The target is a CpXC domain-containing protein from an Armatimonadota bacterium.

Target sequence: MSIEREYTLTCSCGRMFHADLYDSVNVTAEPELRASILARNLNVVECPRCHRQAYVDKPFLYHDMERELLLYIYPAACAPQEAGLRAEISRCVRRIPHQAALQRKKIDVVFGMDRLVALLSAQDAGTPRAERN

Starting antibody Fv, with heavy (HC) and light (LC) chains each numbered sequentially: VH: EVQLVESGGGLVQPGGSLRLSCAASGFTYNGYIAHWVRQAPGKGLEWVASINLYTSSKSYADSVKGRFTISADTSKNTAYLQMNSLRAEDTAVYYCARTDTYMAPGMYVRSNPFEYWGQGTLVTVSS VL: DIQMTQSPSSLSASVGDRVTITCRASQSISTSLAWYQQKPGKAPKLLIYSASNLQSGVPSRFSGSRSGTDFTLTISSLQPEDFATYYCQQSYDPEATFGQGTKVEIK

Predicted complex (target, then binder):
Amino acid sequence: MSIEREYTLTCSCGRMFHADLYDSVNVTAEPELRASILARNLNVVECPRCHRQAYVDKPFLYHDMERELLLYIYPAACAPQEAGLRAEISRCVRRIPHQAALQRKKIDVVFGMDRLVALLSAQDAGTPRAERN
Amino acid sequence: EVQLVESGGGLVQPGGSLRLSCAASGFTYNGYIAHWVRQAPGKGLEWVASINLYTSSKSYADSVKGRFTISADTSKNTAYLQMNSLRAEDTAVYYCARTDTYMAPGMYVRSNPFEYWGQGTLVTVSS
Amino acid sequence: DIQMTQSPSSLSASVGDRVTITCRASQSISTSLAWYQQKPGKAPKLLIYSASNLQSGVPSRFSGSRSGTDFTLTISSLQPEDFATYYCQQSYDPEATFGQGTKVEIK
């Protein structure tokens, strides 16, 4: 299942408000979230006072059980830290008890929503359109 | 399992200097605000300084302005507190704490609480 | 500068008691208030964030509430492990401020 958490934001207009943002997205369990990512609507907030919209560039997990893919999505600004982040991910994964499903997953790191959208669009280009109908 | 580990505490004479370190490990995200919070023996918690590792923005309590400097080395995932011109009233356990933060144009994300804490390092300023 | 006035400074209670601790902000901080528990010789532990949200792994006997600038931490049925010092903390501005603490002792 996908995981949301409540975040508190302060807009540059001065308004404080709450939004639920995804910490983890399972696109097998909730296919509509994959479409939301492609539409650039995931983790976008709108100020209730001035209506400014912003993508909240925060880390989240992207899990596709059918493609056996687990992506750690990081802010684009974190790209210079890739080696350290991959090392921490490897340490965390090694501590998990042996599970067959985890052994088959491709685990990778993606920096920024632009890069994630490009990856998902490439997946769709490789899938015959007839399967979607 | 995430961990914050402080180091660099010790005994120092008034007017002296110390540098504290706060090393983070086990985190799979390195965009955060690092905080220093101190607690004098038998007293409550007092916020000392913060640094946003994304923006390099810094804040200090009035009691330490001009004497303490907070900094960070993002390649080592470590925050520092340089303490100069130390006084007896600076004697305390110094905790580091962490608040995760994120970029959103025109907005400040307040994930807010000091969610993660180290175990503290003792600084004793004694003549 | 936002000041947090916490009361009482100490209280004595028995296991099973309902305990309430209050914290007043000197100005509006919306819901930007956290509650922490600290045991002797240990670091503080986050209990409640955003005034009323329970941190993961914290027992449901803890709850937080807000009325204007008044904030309350409630322990519905005190347990032996709950004897500790509790602090409120505002995070509305970058210069975070803690209340002075409430020590909860065994009666």
């Amino acid at each position: 299942m996908s995981i949301e958490r409540e975040y508190t934001l302060t807009c540059s207009c001065g308004r404080m408000f709450h939004a639920d943002l995804y910490d983890s997205v399972n696109v097998t369990a909730e296919p509509e979230l994959r479409a939301s990512i492609l539409a650039r609507n995931l983790n976008v907030v709108e100020c209730p006072r001035c209506h400014r919209q912003a993508y909240v560039d925060k880390p989240f997990l992207y899990h596709d059980m059918e493609r056996e893919l687990l992506l750690y999505i990081y802010p684009a600004a974190c790209a210079p830290q890739e080696a350290g982040l991959r090392a921490e991910i490897s340490r965390c994964v090694r501590r998990i008890p042996h599970q067959a499903a985890l052994q088959r997953k491709k685990i990778d790191v993606v920096f920024g929503m632009d890069r994630l959208v490009a990856l998902l669009s490439a997946q769709d280009a490789g899938t015959p359109r007839a399967e979607r109908n | 399992e995430v961990q914050l580990v402080e180091s660099g505490g010790g005994l120092v004479q008034p007017g002296g200097s110390l540098r504290l370190s706060c090393a983070a490990s086990g985190f799979t995200y390195n965009g955060y605000i690092a905080h220093w919070v101190r607690q004098a023996p038998g007293k409550g918690l007092e916020w000392v300084a913060s640094i946003n590792l994304y923006t390099s923005s810094k804040s200090y309590a009035d009691s330490v302005k001009g004497r303490f400097t907070i900094s960070a080395d993002t390649s080592k995932n470590t925050a520092y507190l340089q303490m100069n011109s130390l006084r007896a009233e600076d004697t305390a356990v110094y905790y580091c704490a962490r608040t995760d933060t994120y970029m959103a144009p025109g907005m400040y994300v307040r994930s807010n609480p000091f969610e993660y804490w180290g175990q503290g390092t003792l600084v004793t300023v004694s003549s | 500068d936002i000041q947090m006035t916490q009361s009482p400074s100490s209280l004595s209670a028995s296991v099973g008691d309902r305990v309430t601790i209050t914290c007043r902000a000197s100005q509006s901080i919306s819901t930007s208030l956290a509650w922490y528990q600290q045991k002797p010789g240990k670091a503080p532990k986050l209990l409640i964030y955003s005034a009323s949200n329970l941190q993961s792994g914290v027992p449901s006997r803890f709850s937080g509430s807000r009325s204007g600038t008044d904030f309350t931490l409630t322990i519905s049925s005190l347990q032996p492990e709950d004897f500790a010092t509790y602090y409120c903390q505002q995070s509305y501005d970058p210069e975070a401020t803690f209340g002075q603490g409430t020590k909860v002792e065994i009666k």

All structures here are models, and all binding effects are predictions computed from them rather than measurements.

The first mutant combines M to F at position 107 with Y to E at position 108, both in HC CDR-H3, and is predicted to stabilize the complex. M107 lies against target C11, F17, V45, C47, R52 and A54; the phenyl ring also reaches L9 and Q53, perhaps filling this largely hydrophobic pocket better. Position 108 keeps its backbone hydrogen bond to target T10. Neither mutation can be credited alone, and both enter the current lead.

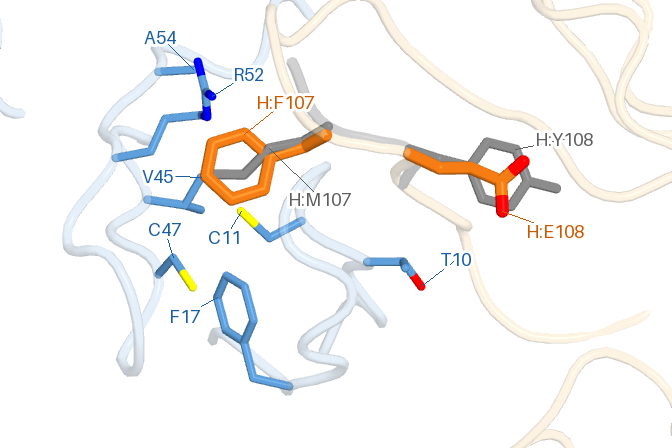
HC M to F at position 107 and Y to E at position 108 near target T10, F17 and V45, with old side chains gray, new ones orange and target residues blue. The close-ups each come from a single predicted structure, whose polar contacts are dashed; the text goes by what most predictions agree on, which may be fewer bonds.

HC F to P at position 107, with Y to A at position 92 in LC CDR-L3, gives a large predicted loss. The mutant cannot be placed reliably on the target. LC Y92 only grazes target M16 and H18, so the likelier cause is proline, which removes the pocket-filling phenyl ring and constrains the backbone.

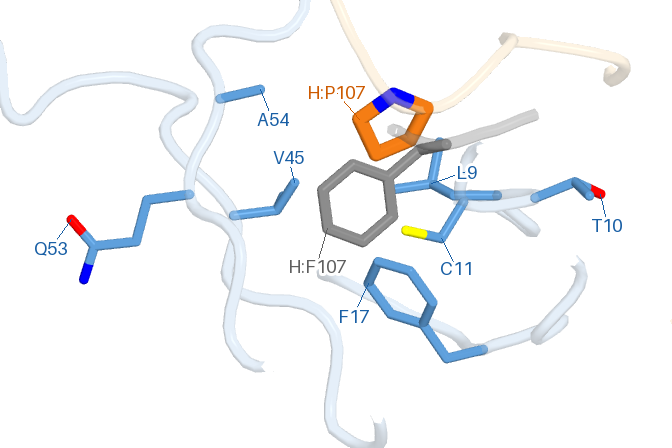
HC F to P at position 107, with target L9, F17 and V45.

Changing Y to L at position 102 and A to Y at position 104 in the HC is predicted to destabilize the complex greatly. In the current lead, Y102 rests against target K58 and P59, and A104 against V56. Tyrosine may be too bulky to replace that alanine, but the new binding mode is too uncertain to tell.

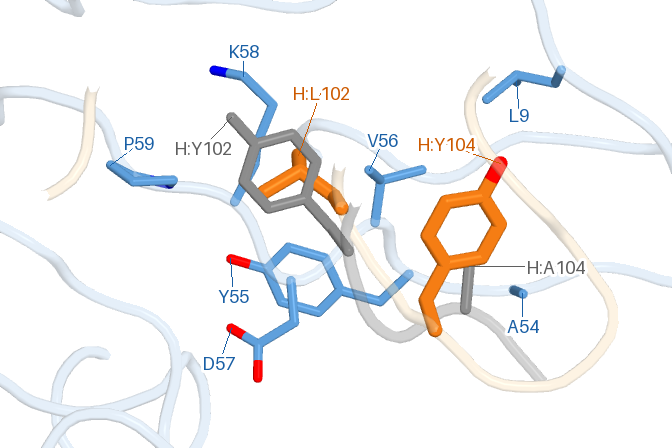
HC Y to L at position 102 and A to Y at position 104, with target V56, K58 and P59.

Three HC mutations, F to V at position 107, E to Y at position 108 and S to V at position 111, are computed to be highly unfavorable. No dependable arrangement emerges. Valine is probably too short for the pocket, although changes beside target T10 (position 108) and Y7 (position 111) may contribute.

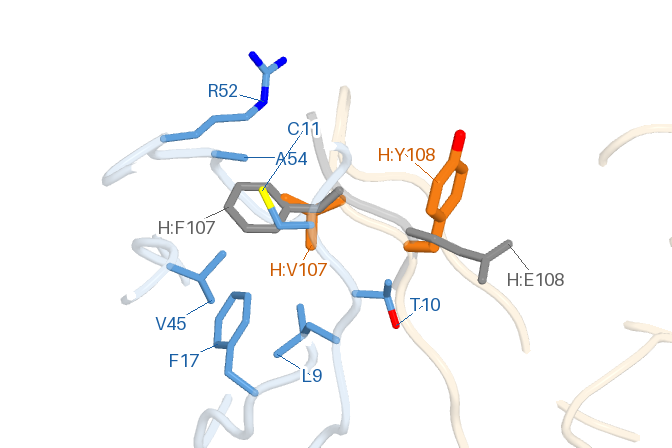
HC F to V at position 107 and E to Y at position 108, with target T10, F17 and V45.

With HC G to T at position 106 and F to L at position 107, predicted binding is sharply reduced. The model again fails to settle. Branched threonine could strain the backbone where G106 hydrogen-bonds to target S12, and leucine, though hydrophobic, lacks phenylalanine's broad face.

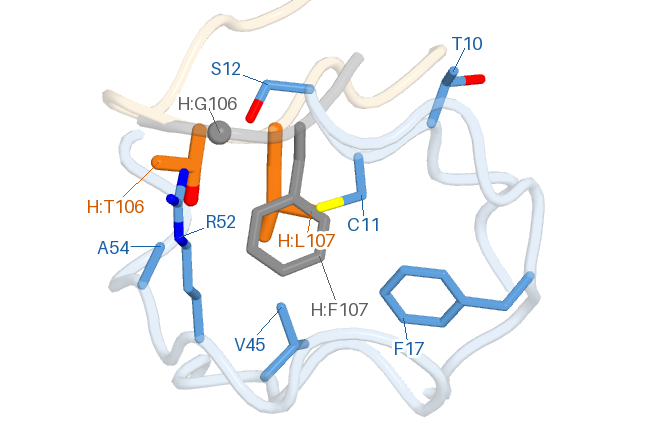
HC G to T at position 106 and F to L at position 107, with target S12, F17 and V45.

HC S to Y at position 111, paired with S to N at position 50 in LC CDR-L2, is predicted to boost binding. The serine at 111 contacts only target Y7, whereas tyrosine spans R5 and Y7, both suitable partners for an aromatic ring. LC position 50 still touches target E6 but loses its hydrogen bond, while HC N112 gains one to target T8. Both mutations join the current lead.

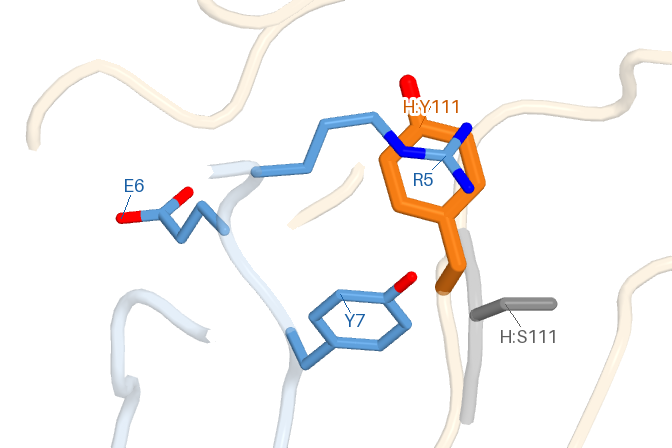
HC S to Y at position 111, with target R5, E6 and Y7.

After HC M to Y at position 103 and Y to S at position 111, predicted binding is essentially unchanged. Y103 retains the backbone hydrogen bond to target D57 and also leans against that residue, while S111 loses touch with target R5. These effects may cancel, and the current lead stays.

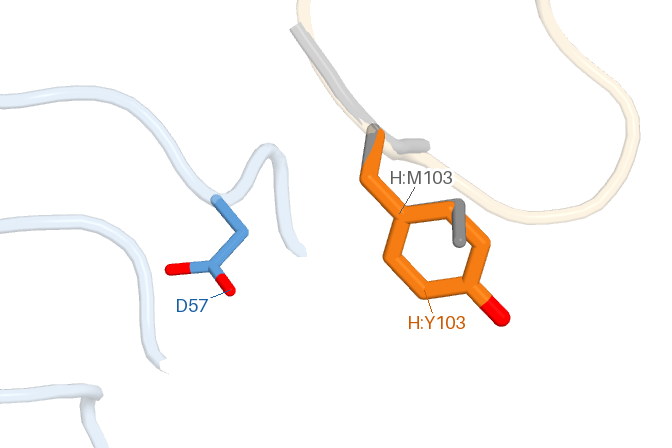
HC M to Y at position 103, with target D57.

A predicted loss follows HC V to I at position 109 with LC Y to E at position 92. Isoleucine meets the same target residues as valine: Y7, L9 and V56. LC E92 hydrogen-bonds to target H18 but gives up tyrosine's packing against M16 and H18, and the HC E115 salt bridge to target R5 disappears. Either loss could contribute.

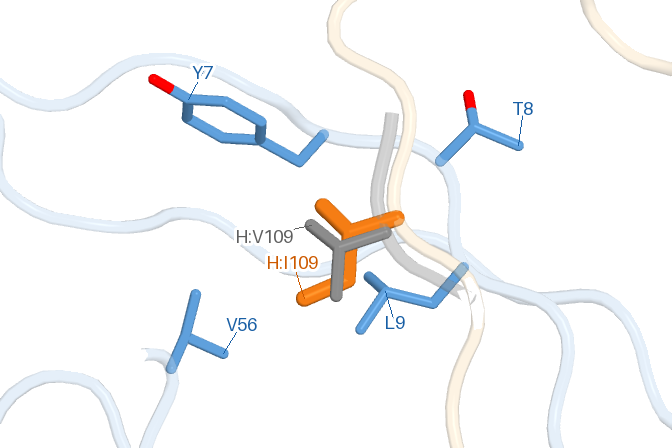
HC V to I at position 109, with target Y7, L9 and V56.

HC F to Q at position 107 and N to L at position 112 are together predicted to diminish binding severely. The mutant has no trustworthy placement. Plausibly, a polar amide suits the hydrophobic pocket poorly, and leucine's side chain cannot replace asparagine's hydrogen bond to target T8.

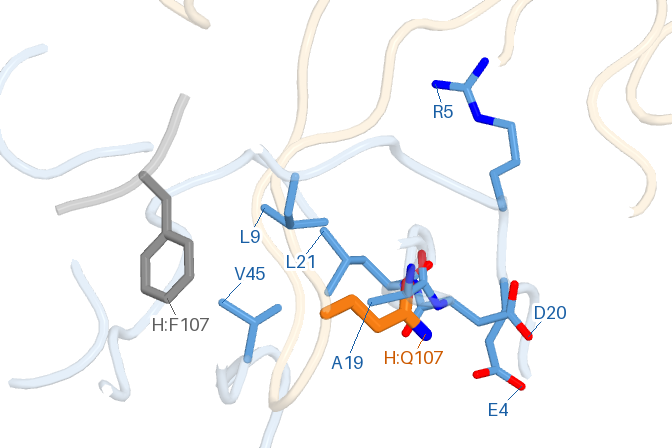
HC F to Q at position 107, with the mutant laid onto the earlier design's pose and target R5, L9 and V45 drawn.

HC G to Y at position 106 and Y to R at position 111 leave predicted binding about the same. Y106 preserves the backbone bond to target S12 and adds contact with R52, so glycine is not indispensable. R111 still covers target R5 and Y7, but its positive charge near R5 may offset any benefit. Neither mutation is kept.

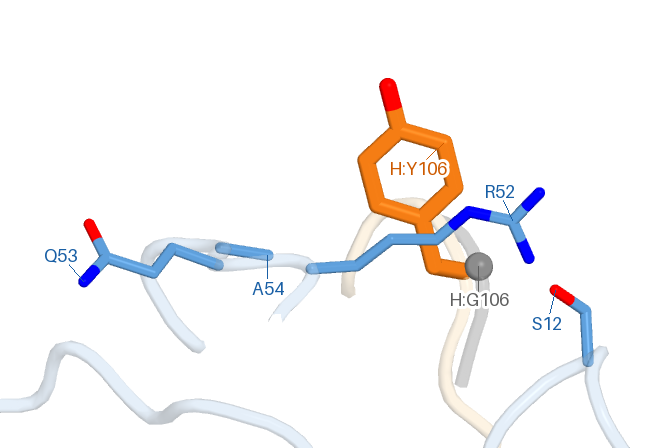
HC G to Y at position 106, with target S12 and R52.

Combining HC Y to V at position 111 with LC S to T at position 32 and S to R at position 91 produces a large predicted loss. HC V111 reaches target Y7 but not R5, and LC T32 drops serine's hydrogen bond to target E6. LC R91 finds no stable partner, and its bulk may disturb the neighboring loops. Serine at 111 also misses R5 in a mutant that fares much better, so that contact alone seems an insufficient explanation.

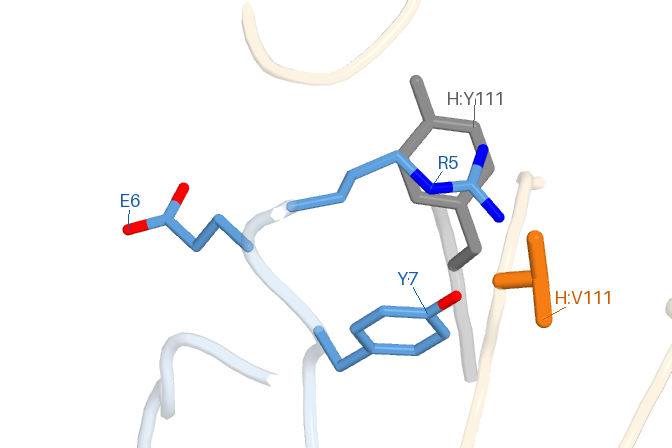
HC Y to V at position 111, with target R5, E6 and Y7.

HC E to Q at position 108, alongside LC N to H at position 50, is computed to be unfavorable. Q108 keeps the backbone bond to target T10. Where asparagine simply touches target E6, histidine hydrogen-bonds to E6 and T8 and contacts Y7, although the HC N112 bond to T8 is lost. The contacts do not clearly explain this result.

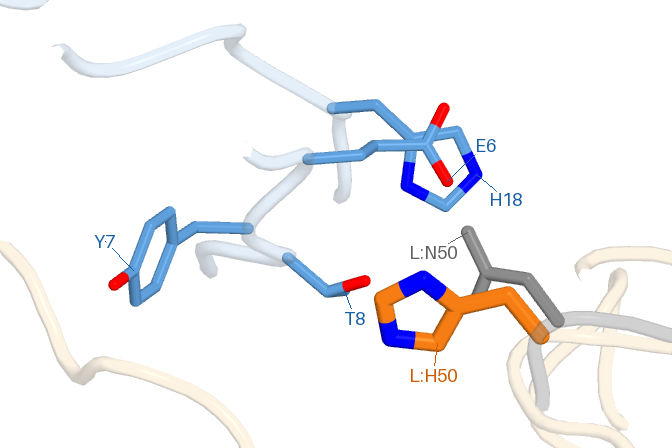
LC N to H at position 50, with the old binder laid onto the new pose and target E6, Y7 and T8 drawn.

Reverting HC F to M at position 107 and E to Y at position 108 is predicted to destabilize the complex substantially. Methionine remains in the pocket but loses target L9, Q53 and A54, while the backbone bond from position 108 to T10 persists. This supports the F107 and E108 pair without separating their contributions.

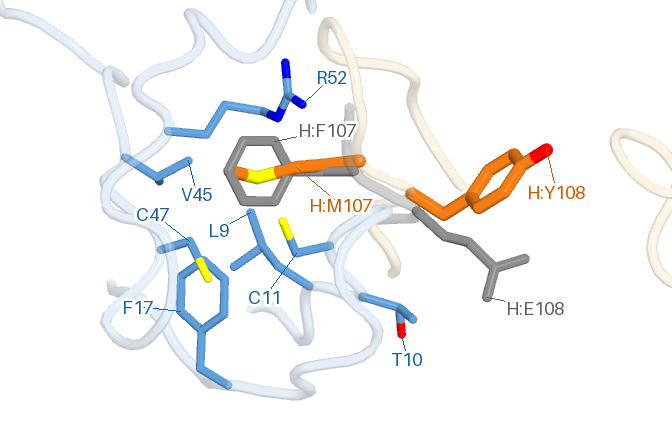
HC F to M at position 107 and E to Y at position 108, with target L9, T10 and F17.

For HC F to Y at position 107 with R to L at position 110, predicted binding is reduced. Tyrosine keeps most pocket contacts and hydrogen-bonds to the backbone of target C47 and R52, and L110 maintains the backbone bond to target T8. The cost may lie in burying a hydroxyl or in losing arginine; the contacts cannot decide.

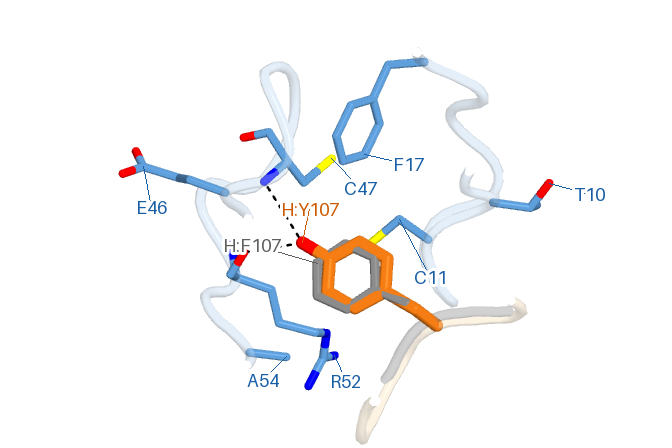
HC F to Y at position 107, with target F17, C47 and R52.

HC Y to G at position 102, with LC T to K at position 31 and S to A at position 91, yields a predicted gain. Glycine surrenders tyrosine's packing against target Y7, V56, K58 and P59 and only brushes D57 and K58. However, LC position 31, previously just skimming target E6, now forms a salt bridge with D20, and HC T28 gains hydrogen bonds to target E88. LC position 91 stays marginal to target T8. The new polar contacts may outweigh the lost packing, and all three mutations are retained.

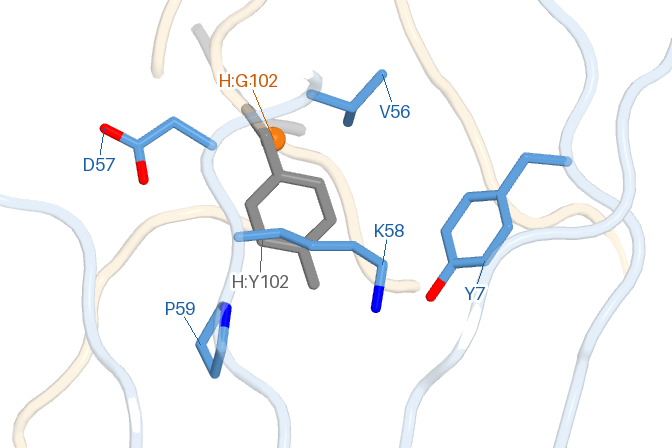
HC Y to G at position 102, with target Y7, D57 and K58.

This mutant is the best overall, with a confidently modelled interface and a large predicted gain over the start. It carries G102, F107, E108 and Y111 in the HC and K31, N50 and A91 in the LC.

Final sequence: VH: EVQLVESGGGLVQPGGSLRLSCAASGFTYNGYIAHWVRQAPGKGLEWVASINLYTSSKSYADSVKGRFTISADTSKNTAYLQMNSLRAEDTAVYYCARTDTGMAPGFEVRYNPFEYWGQGTLVTVSS VL: DIQMTQSPSSLSASVGDRVTITCRASQSISKSLAWYQQKPGKAPKLLIYNASNLQSGVPSRFSGSRSGTDFTLTISSLQPEDFATYYCQQAYDPEATFGQGTKVEIK

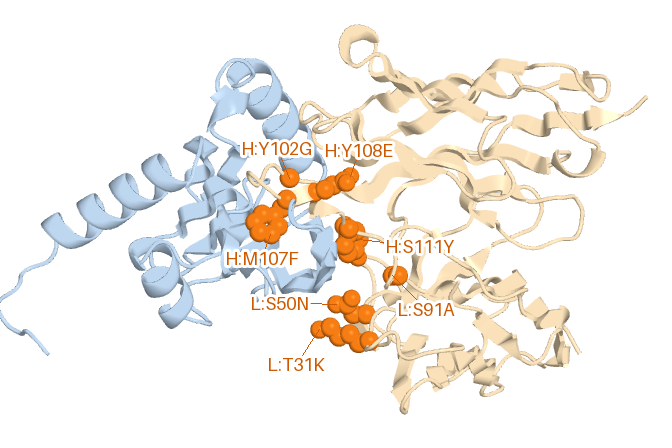
The final complex, with the target pale blue, the binder pale orange and side chains that differ from the start as orange spheres.

The predictions favor a CDR-H3 whose backbone pairs with target T8, T10, S12 and D57 through HC positions 110, 108, 106 and 103, bonds that survive several side-chain changes. They favor phenylalanine at HC 107, in the pocket around target L9, F17 and V45, with glutamate at 108. Small hydrophobic HC A104 and V109 meet target V56, Y111 covers R5 and Y7, and N112 bonds to T8. Around this core, HC D100 and E115 complement the charge of target R5, and LC K31 that of target D20. Aromatic HC Y29 and LC Y92 rest against target Y74 and H18 respectively, while HC T28 and LC S32 supply hydrogen bonds to target E88 and E6.

The predictions argue most consistently against smaller or polar replacements for HC F107, and more tentatively against valine at HC 111 or bulk at HC 104 and LC 91. Since every mutant combines mutations, each of these preferences remains an inference.